# Changing a minibinder against bacterial demethylmenaquinone methyltransferase

An arginine on one of the target's helices stood out at the edge of a largely hydrophobic site, where it met acidic side chains from a 73-residue helical minibinder. The target was a bacterial demethylmenaquinone methyltransferase. All structures here were predicted, and each outcome came from comparing modelled interfaces rather than from measurement.

Target sequence: MTPSTKTPPWKAQGDEKREAVRDMFADIAPTYDLANSIMSAKGHHRWRNEACALIGLKSGDTVLDLCCGTGDFLVSAEKYVGNSGQLIGLDYCAPMLDVAAGKVRPGTQLILGDATFLPFEPQRFDAVTVGWGLRNVPDLNQTLSEVMRVLKPGGKFVCIDMSQPAGPLGPVSRWAYHVMVPLLGRILRQPEAYAYLPKSTEQFLSRDELKRAFELAGLSEVQYKTRFFGNIAIHWGVKL

Starting binder: MSEEDEKEAEKIIKEIEEYFKKDDKNYMPNQIVIAPLLYKLVRKKGLSDEEAKLFAALYLVIAVQDYIERLND

Modelled complex:
């Protein structure tokens, strides 16, 4: 039996999706940061900083980075929450957390865990962030329910993820992305993992559908803005 | 692909990573340097000249689009 007989991650649901996505990200963890920088021409750091600012992260805040991967959102949040803030990252993929441990500041907690069953008390966090993780969770609605549970009243949620191209330059960058990603997979010797990225984007919710999902989960004042000519969207809202 | 090519690819990757660490005062000049490094990396990983040219060119397309967006903010 070869690994290729498993359901592809972009077609899988529930526990099958969780395991398939975890295994894929485990394989690419050592080169993930390089790949992200190449695919975004370094822009993903700028967008993470913007997301932190949009939700008004401030000194002393306690923040959960959901699906934290290699820790880039946690690193971005460090300057906003200051020395008195508390940063926690959660990811289902242990090799990703191993990379994150080498990058995040001392005192940051990294937890191996499932986004659909957060190991935290209700109303613990001033903010929850997620960067390119929601399209990969095994159950979006359950994940959003857990986010709502662990947010304090007045707490903020922000999500960065792939979106639909807009304007005349959007399709150009989308086309470039779809050509570059398979080549990158060959360069990094991870062709199967990098086949997932374009396909997972095609199957994820539109900007308005994701906004609606946030609203149905109970978030208020849900807004979004686009970056990279529509290929990236930042959604955010508040728990009242 | 030879062991020597793999070692050279690692050196190129490290050089690219150093450029990614630089601040954005010189964003486009840095991207113009990174693109030919990506061409070399693609070649050292055994892909064709055409694939390497395409990859480097598309990288620059991405970088220019991001730069235009920064200028419009």
């Amino acid at each position: 039996m070869t690994p290729s007989t498993k359901t592809p991650p972009w077609k899988a649901q529930g526990d099958e999706k969780r395991e398939a996505v975890r295994d894929m990200f485990a394989d690419i963890a050592p080169t993930y940061d390089l790949a992200n920088s190449i695919m975004s021409a370094k822009g993903h750091h700028r967008w993470r900083n913007e997301a932190c600012a949009l939700i008004g992260l401030k000194s002393g805040d306690t923040v959960l980075d959901l699906c934290c991967g290699t820790g880039d959102f946690l690193v971005s949040a460090e300057k906003y929450v200051g020395n008195s803030g508390q940063l926690i990252g959660l990811d289902y993929c242990a090799p990703m957390l191993d990379v994150a441990a080498g990058k995040v500041r001392p005192g940051t907690q990294l937890i191996l865990g499932d986004a659909t069953f957060l190991p935290f008390e209700p109303q613990r966090f001033d903010a929850v962030t997620v960067g390119w993780g929601l399209r990969n969770v095994p159950d979006l609605n359950q994940t959003l329910s857990e986010v709502m549970r662990v947010l304090k009243p007045g707490g903020k949620f922000v999500c960065i993820d792939m979106s639909q191209p807009a304007g005349p330059l959007g399709p150009v960058s989308r086309w470039a992305y779809h050509v570059m990603v398979p080549l990158l997979g060959r360069i990094l010797r991870q062709p199967e993992a990098y086949a997932y990225l374009p396909k997972s984007t095609e199957q994820f919710l539109s900007r308005d559908e994701l906004k609606r999902a946030f609203e149905l989960a109970g978030l208020s004042e849900v807004q979004y803005k686009t970056r990279f000519f529509g290929n990236i969207a930042i959604h955010w809202g508040v728990k009242l | 692909m030879s062991e020597e090519d793999e070692k050279e690819a690692e050196k190129i990757i490290k050089e690219i990573e150093e450029y990614f660490k630089k601040d954005d005062k010189n964003y486009m000049p840095n991207q113009i340097v990174i693109a030919p490094l990506l061409y070399k990396l693609v070649r050292k990983k055994g892909l064709s000249d055409e694939e390497a040219k395409l990859f480097a060119a598309l990288y620059l397309v991405i970088a220019v689009q991001d730069y235009i967006e920064r200028l419009n903010d």

That arginine was target Arg46. Below, residues belong to the binder unless marked as the target's. Each variant was built on, and compared with, the incumbent, the best design up to that point.

## Glu17 to Asp, Leu38 to Ala

This pair was predicted to be strongly deleterious. Leu38, in helix 2, had rested against target Ile38, which alanine no longer reached. In helix 1, Asp17 lost a faint contact with target Leu34. The missing leucine packing seemed the likelier cause, though neither change was isolated.

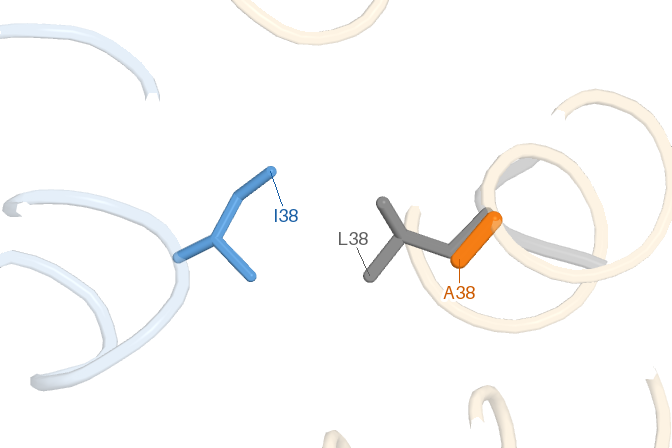
Leu38 to Ala beside target Ile38, with the old side chain gray, the new one orange and target residues blue. Throughout, dashed lines are the polar contacts of just the one model drawn; the text goes by what most predictions agree on, which may be fewer bonds.

## Leu58 to Thr, Tyr59 to Phe, Asp66 to Asn

Together, these helix 3 changes were predicted to be beneficial, and the variant became the incumbent. Thr58 kept leucine's contacts with target Trp175, Ala176, Val179 and Met180. Phe59 stayed against target Ile38 and Ala41 and added target Met180, plausibly suiting that nonpolar surface better without a hydroxyl.

Asn66 traded a salt bridge with target Arg46 for a hydrogen bond to the backbone of target Ser40 and packing against target Phe228. Val61 also gained contact with target Ala176. No single change could be credited.

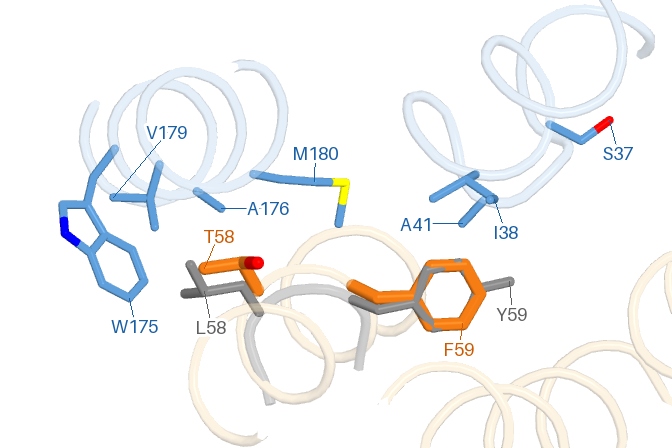
Leu58 to Thr and Tyr59 to Phe, with target Ile38, Ala41, Trp175 and Met180.

## Asp24 to Glu, Leu38 to Val, Asp73 to Asn

A strongly deleterious effect was predicted. In a loop, Glu24 kept its charge but lost the salt bridge to target Lys42, while the shorter Val38 fell away from target Ile38. At the C-terminus, uncharged Asn73 gave up salt bridges to target Arg46 and Arg227. Any of these losses could have mattered.

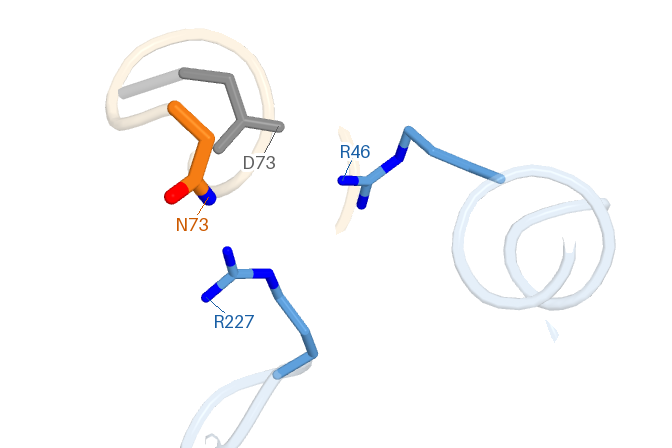
Asp73 to Asn beside target Arg46 and Arg227.

## Glu6 to Leu, Lys45 to Met

The variant was predicted to be deleterious. Position 6, in helix 1, had no stable target contact before or after, and Met45, in helix 2, lay against target Ile187 as lysine had. Leu47 shifted from target Arg186 to target Ile187, which Phe55 stopped touching. These contacts offered no clear explanation.

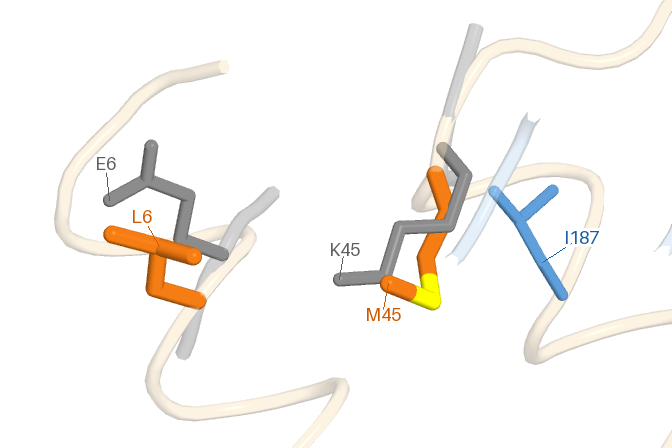
Lys45 to Met and Glu6 to Leu, shown with target Ile187.

## Met1 to Pro, Ile62 to Thr

These changes were predicted to be neutral and were not kept. The N-terminal proline only grazed target Arg189. In helix 3, the smaller, more polar Thr62 retained target Ser40, Ala41 and Phe228 but lost target Ala176 and Met180, a loss apparently tolerated here.

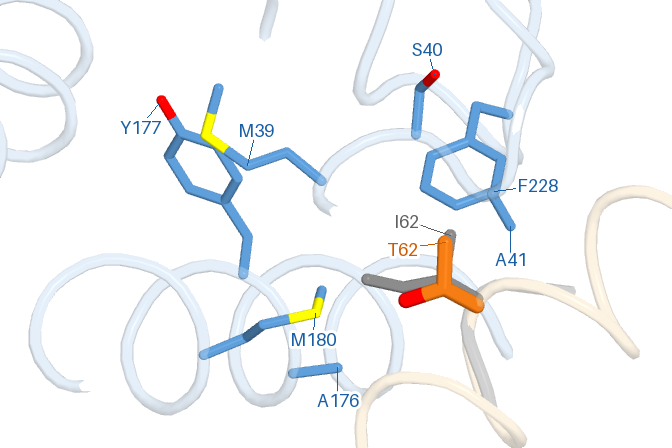
Ile62 to Thr among target Ser40, Ala41, Ala176, Met180 and Phe228.

## Ile13 to Arg, Gln65 to Leu

The predicted effect was deleterious. Gln65, in helix 3, had hydrogen bonded to target Ser173 and the backbone of target Leu169. Leucine added packing against target Leu169 and Val172 but could form neither bond, possibly a poor trade. Arg13, in helix 1, still touched target Leu34, although it brought a charge near that nonpolar side chain.

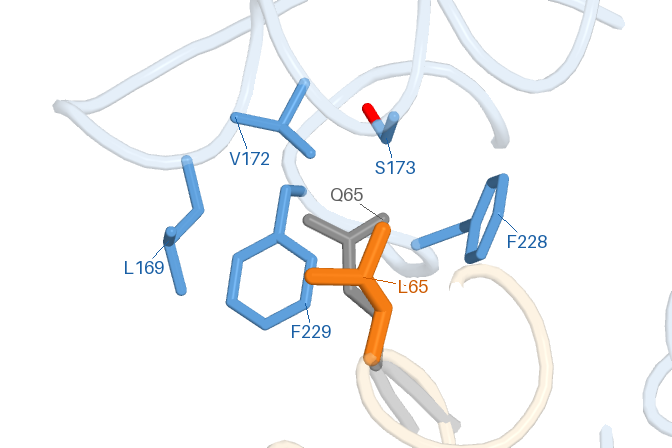
Gln65 to Leu near target Leu169, Val172 and Ser173.

## Asp23 to Ala, Lys45 to Met, Gln65 to Leu

This combination was also predicted to be deleterious. Leu65 again replaced hydrogen bonds with packing, and Met45 stayed on target Ile187. In the loop, Ala23 lost a marginal contact with target Lys42, and Lys22 lost its backbone hydrogen bond to that lysine. The repeat hinted that glutamine suited position 65 better.

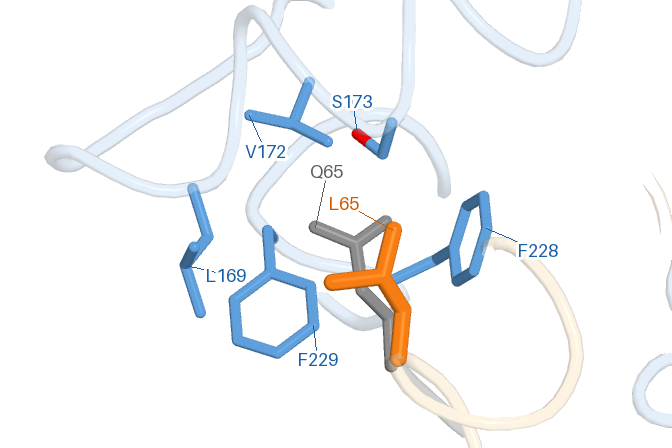
Gln65 to Leu with target Leu169, Ser173, Phe228 and Phe229.

## Asp24 to Asn, Leu38 to Phe, Glu69 to Arg

The trio was predicted to be strongly deleterious, and the binder could not be placed reliably enough to read new contacts. Previously, Asp24 had paired with target Lys42, and Leu38 had touched target Ile38. Glu69, in helix 3, had lain against target Arg227 and hydrogen bonded to the backbone of target Phe228. An arginine there might have been repelled by the target's nearby arginines.

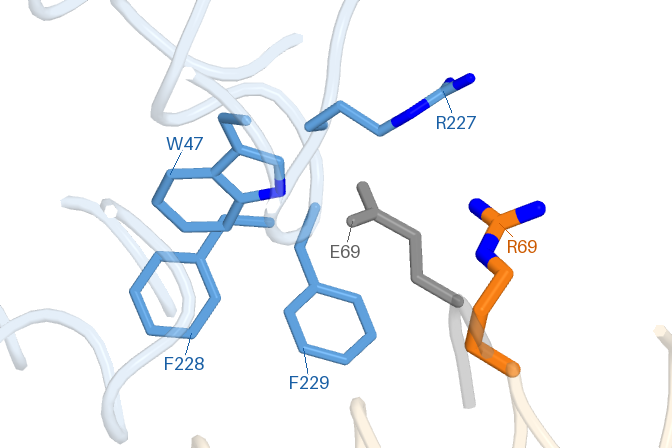
Glu69 to Arg with target Trp47, Arg227, Phe228 and Phe229.

## Asp24 to Ser, Ile62 to Thr, Glu69 to Arg

Here too the prediction was strongly deleterious, with no trustworthy binding arrangement. Since Thr62 had appeared in a neutral variant, suspicion fell on removing the acids that faced target Lys42 and Arg227. This variant and the previous one both removed the two together, so their roles could not be separated.

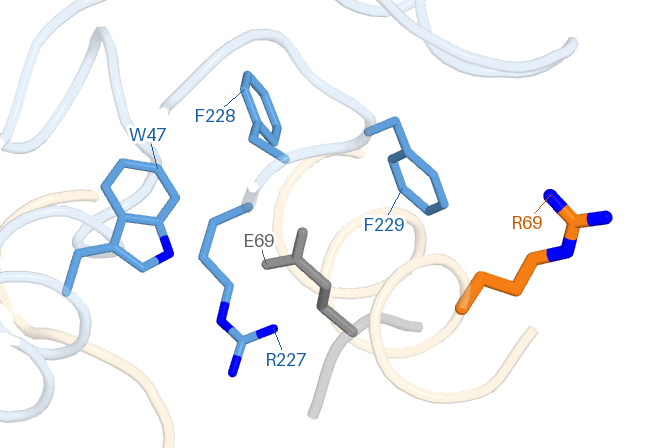
Glu69 to Arg near target Arg227 and Phe228, with the variant laid onto the earlier design's pose.

## Phe20 to Met, Lys22 to Ser, Ala63 to Gly

These changes were predicted to be deleterious. Met20, in helix 1, kept most of the ring's contacts but lost target Leu34, as did Ile13. Ser22 preserved the loop's backbone hydrogen bond to target Lys42, and Gly63 skimmed target Ala41 as alanine had. Thinner packing, or glycine destabilizing helix 3, could have been responsible.

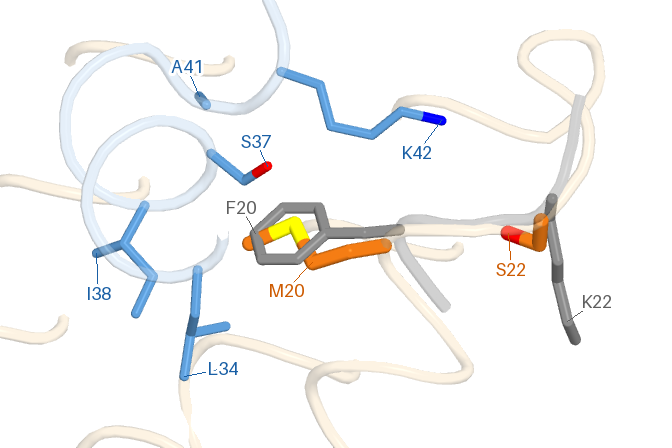
Phe20 to Met and Lys22 to Ser beside target Leu34, Ser37, Ile38 and Lys42.

## Asp23 to Ala, Ile62 to Thr

A deleterious effect was predicted for this pair. Thr62 shed target Ala176 and Met180, just as in the neutral variant, which pointed tentatively to Ala23. Both variants carrying that alanine lost the Lys22 hydrogen bond to target Lys42 and the Phe20 contact with target Leu34. Asp23 may therefore have shaped the loop despite hardly touching the target.

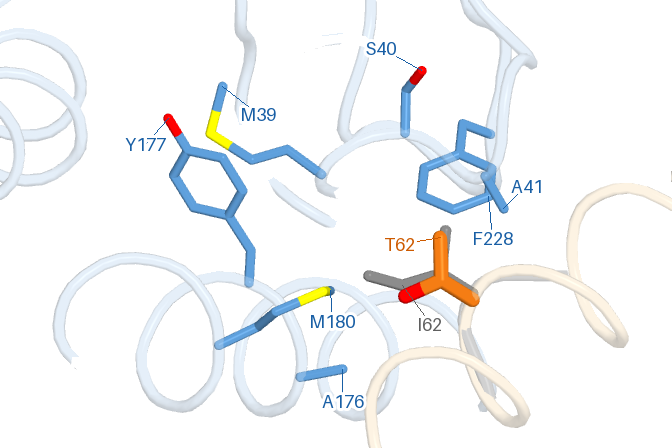
Ile62 to Thr with target Ser40, Ala176, Met180 and Phe228.

## Val42 to Ala, Lys45 to Met

This helix 2 pair was predicted to be beneficial and was carried into the new incumbent. Ala42 kept contact with target Ile187, while Met45 touched both that residue and target Arg189. Leu47 gained target Leu183 and Ile187, and Leu54 gained target Leu183, although Thr58 and Phe59 lost target Met180.

Met45 had also appeared in two deleterious variants, so its value probably depended on context. The smaller Ala42 may have let neighboring side chains settle against the target helix, but it was never tried alone.

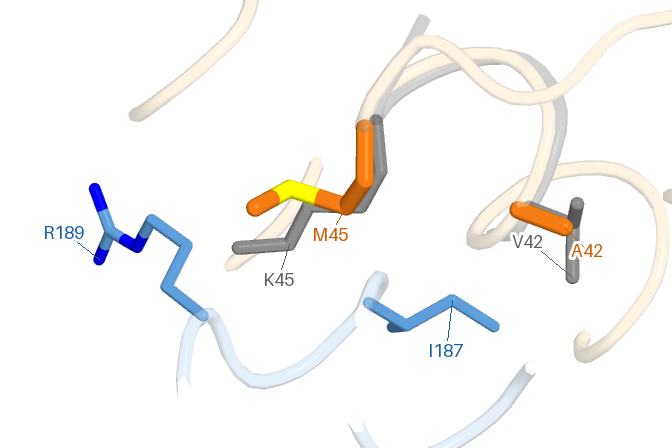
Val42 to Ala and Lys45 to Met beside target Ile187 and Arg189.

## Asp23 to Trp, Met45 to Gln, Glu69 to Ile

The variant was predicted to be strongly deleterious. Trp23 leaned on target Lys42, but Lys22 and Asp24 lost their polar bonds to it. Gln45 gained a hydrogen bond to the backbone of target Ile187 and left target Arg189. Ile69 packed against target Phe228 and Phe229 without glutamate's hydrogen bond. The new contacts apparently did not repay the polar losses.

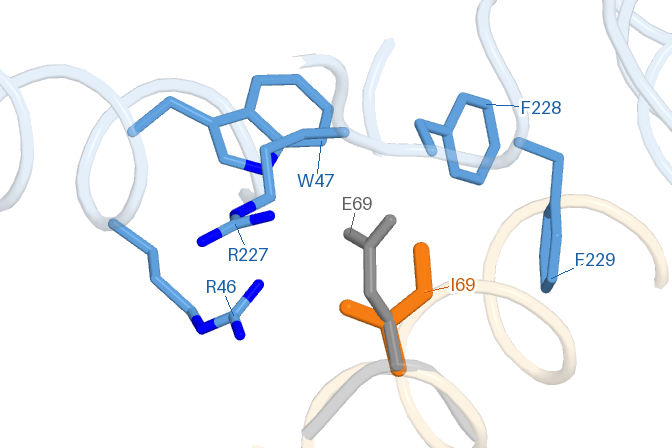
Glu69 to Ile among target Arg46, Arg227, Phe228 and Phe229.

## Gln31 to Glu, Leu41 to Val

For these helix 2 changes, the prediction was deleterious. Position 31 remained at the fringe of target Ala41, while the shorter Val41 nearly lost target Ile187. The Asp24 salt bridge and the Tyr27 hydrogen bond to the backbone of target Ala41 also disappeared, so the cost may have been partly indirect.

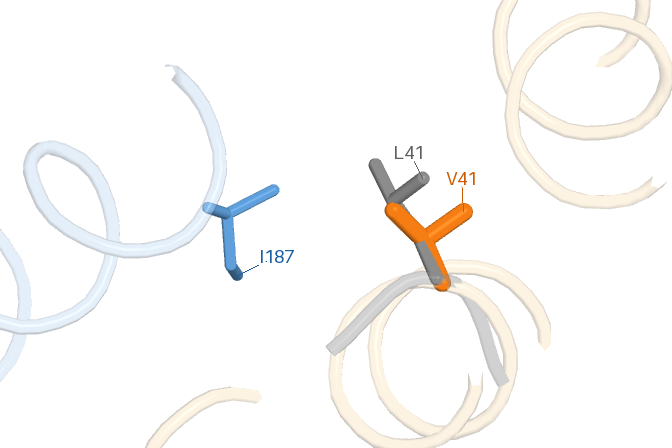
Leu41 to Val beside target Ile187.

## Glu17 to Asn, Gln31 to Tyr, Leu47 to Gln

This set was predicted to be deleterious. Asn17 stayed peripheral, and Tyr31 gained packing and a backbone hydrogen bond at target Ala41. In the loop before helix 3, Gln47 hydrogen bonded to target Arg186 but lost target Leu183. Lys22 and Asp24 also lost their bonds to target Lys42, and these losses perhaps outweighed the gains.

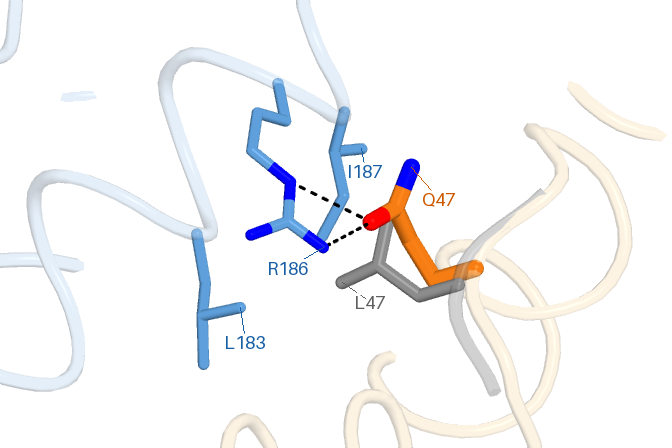
Leu47 to Gln with target Leu183, Arg186 and Ile187.

## The resulting design

The best design combined Val42 to Ala, Lys45 to Met, Leu58 to Thr, Tyr59 to Phe and Asp66 to Asn. Relative to the start, these changes were predicted to be strongly beneficial, and the interface was modelled with confidence.

Final binder: MSEEDEKEAEKIIKEIEEYFKKDDKNYMPNQIVIAPLLYKLARKMGLSDEEAKLFAATFLVIAVQNYIERLND

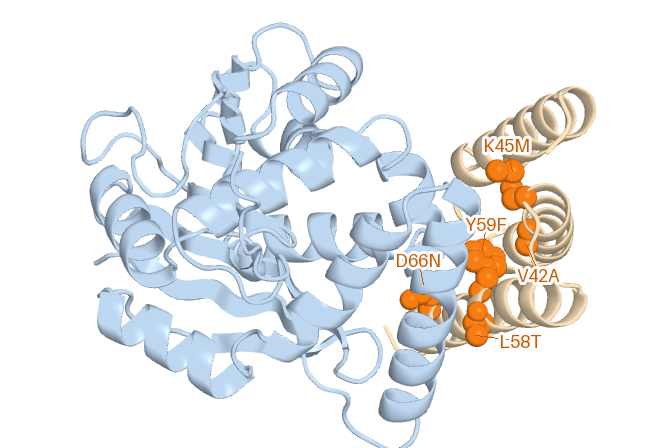
The final complex, with the target pale blue, the binder pale orange and side chains that differ from the start as orange spheres.

## What this target wants from a binder

The predictions favored a hydrophobic center. Phe20, Leu38, Phe55 and Phe59 gathered around target Ile38, while Leu41, Ala42, Met45 and Leu47 surrounded target Ile187. Thr58, Val61 and Ile62 covered target Ala176. Ala42 and Met45 were favored as a pair, and Thr58, Phe59 and Asn66 as a group.

Around that center, they favored specific polar partners: Asp24 for target Lys42, Glu69 and Asp73 near target Arg227 and Arg46, and amides at 65 and 66 for the target's backbone.

The changes to avoid, all judged in combinations, were shortening Leu38 or Leu41, removing the Phe20 ring, making position 47 polar, putting leucine at 65, and replacing the acids at 23, 24, 69 or 73.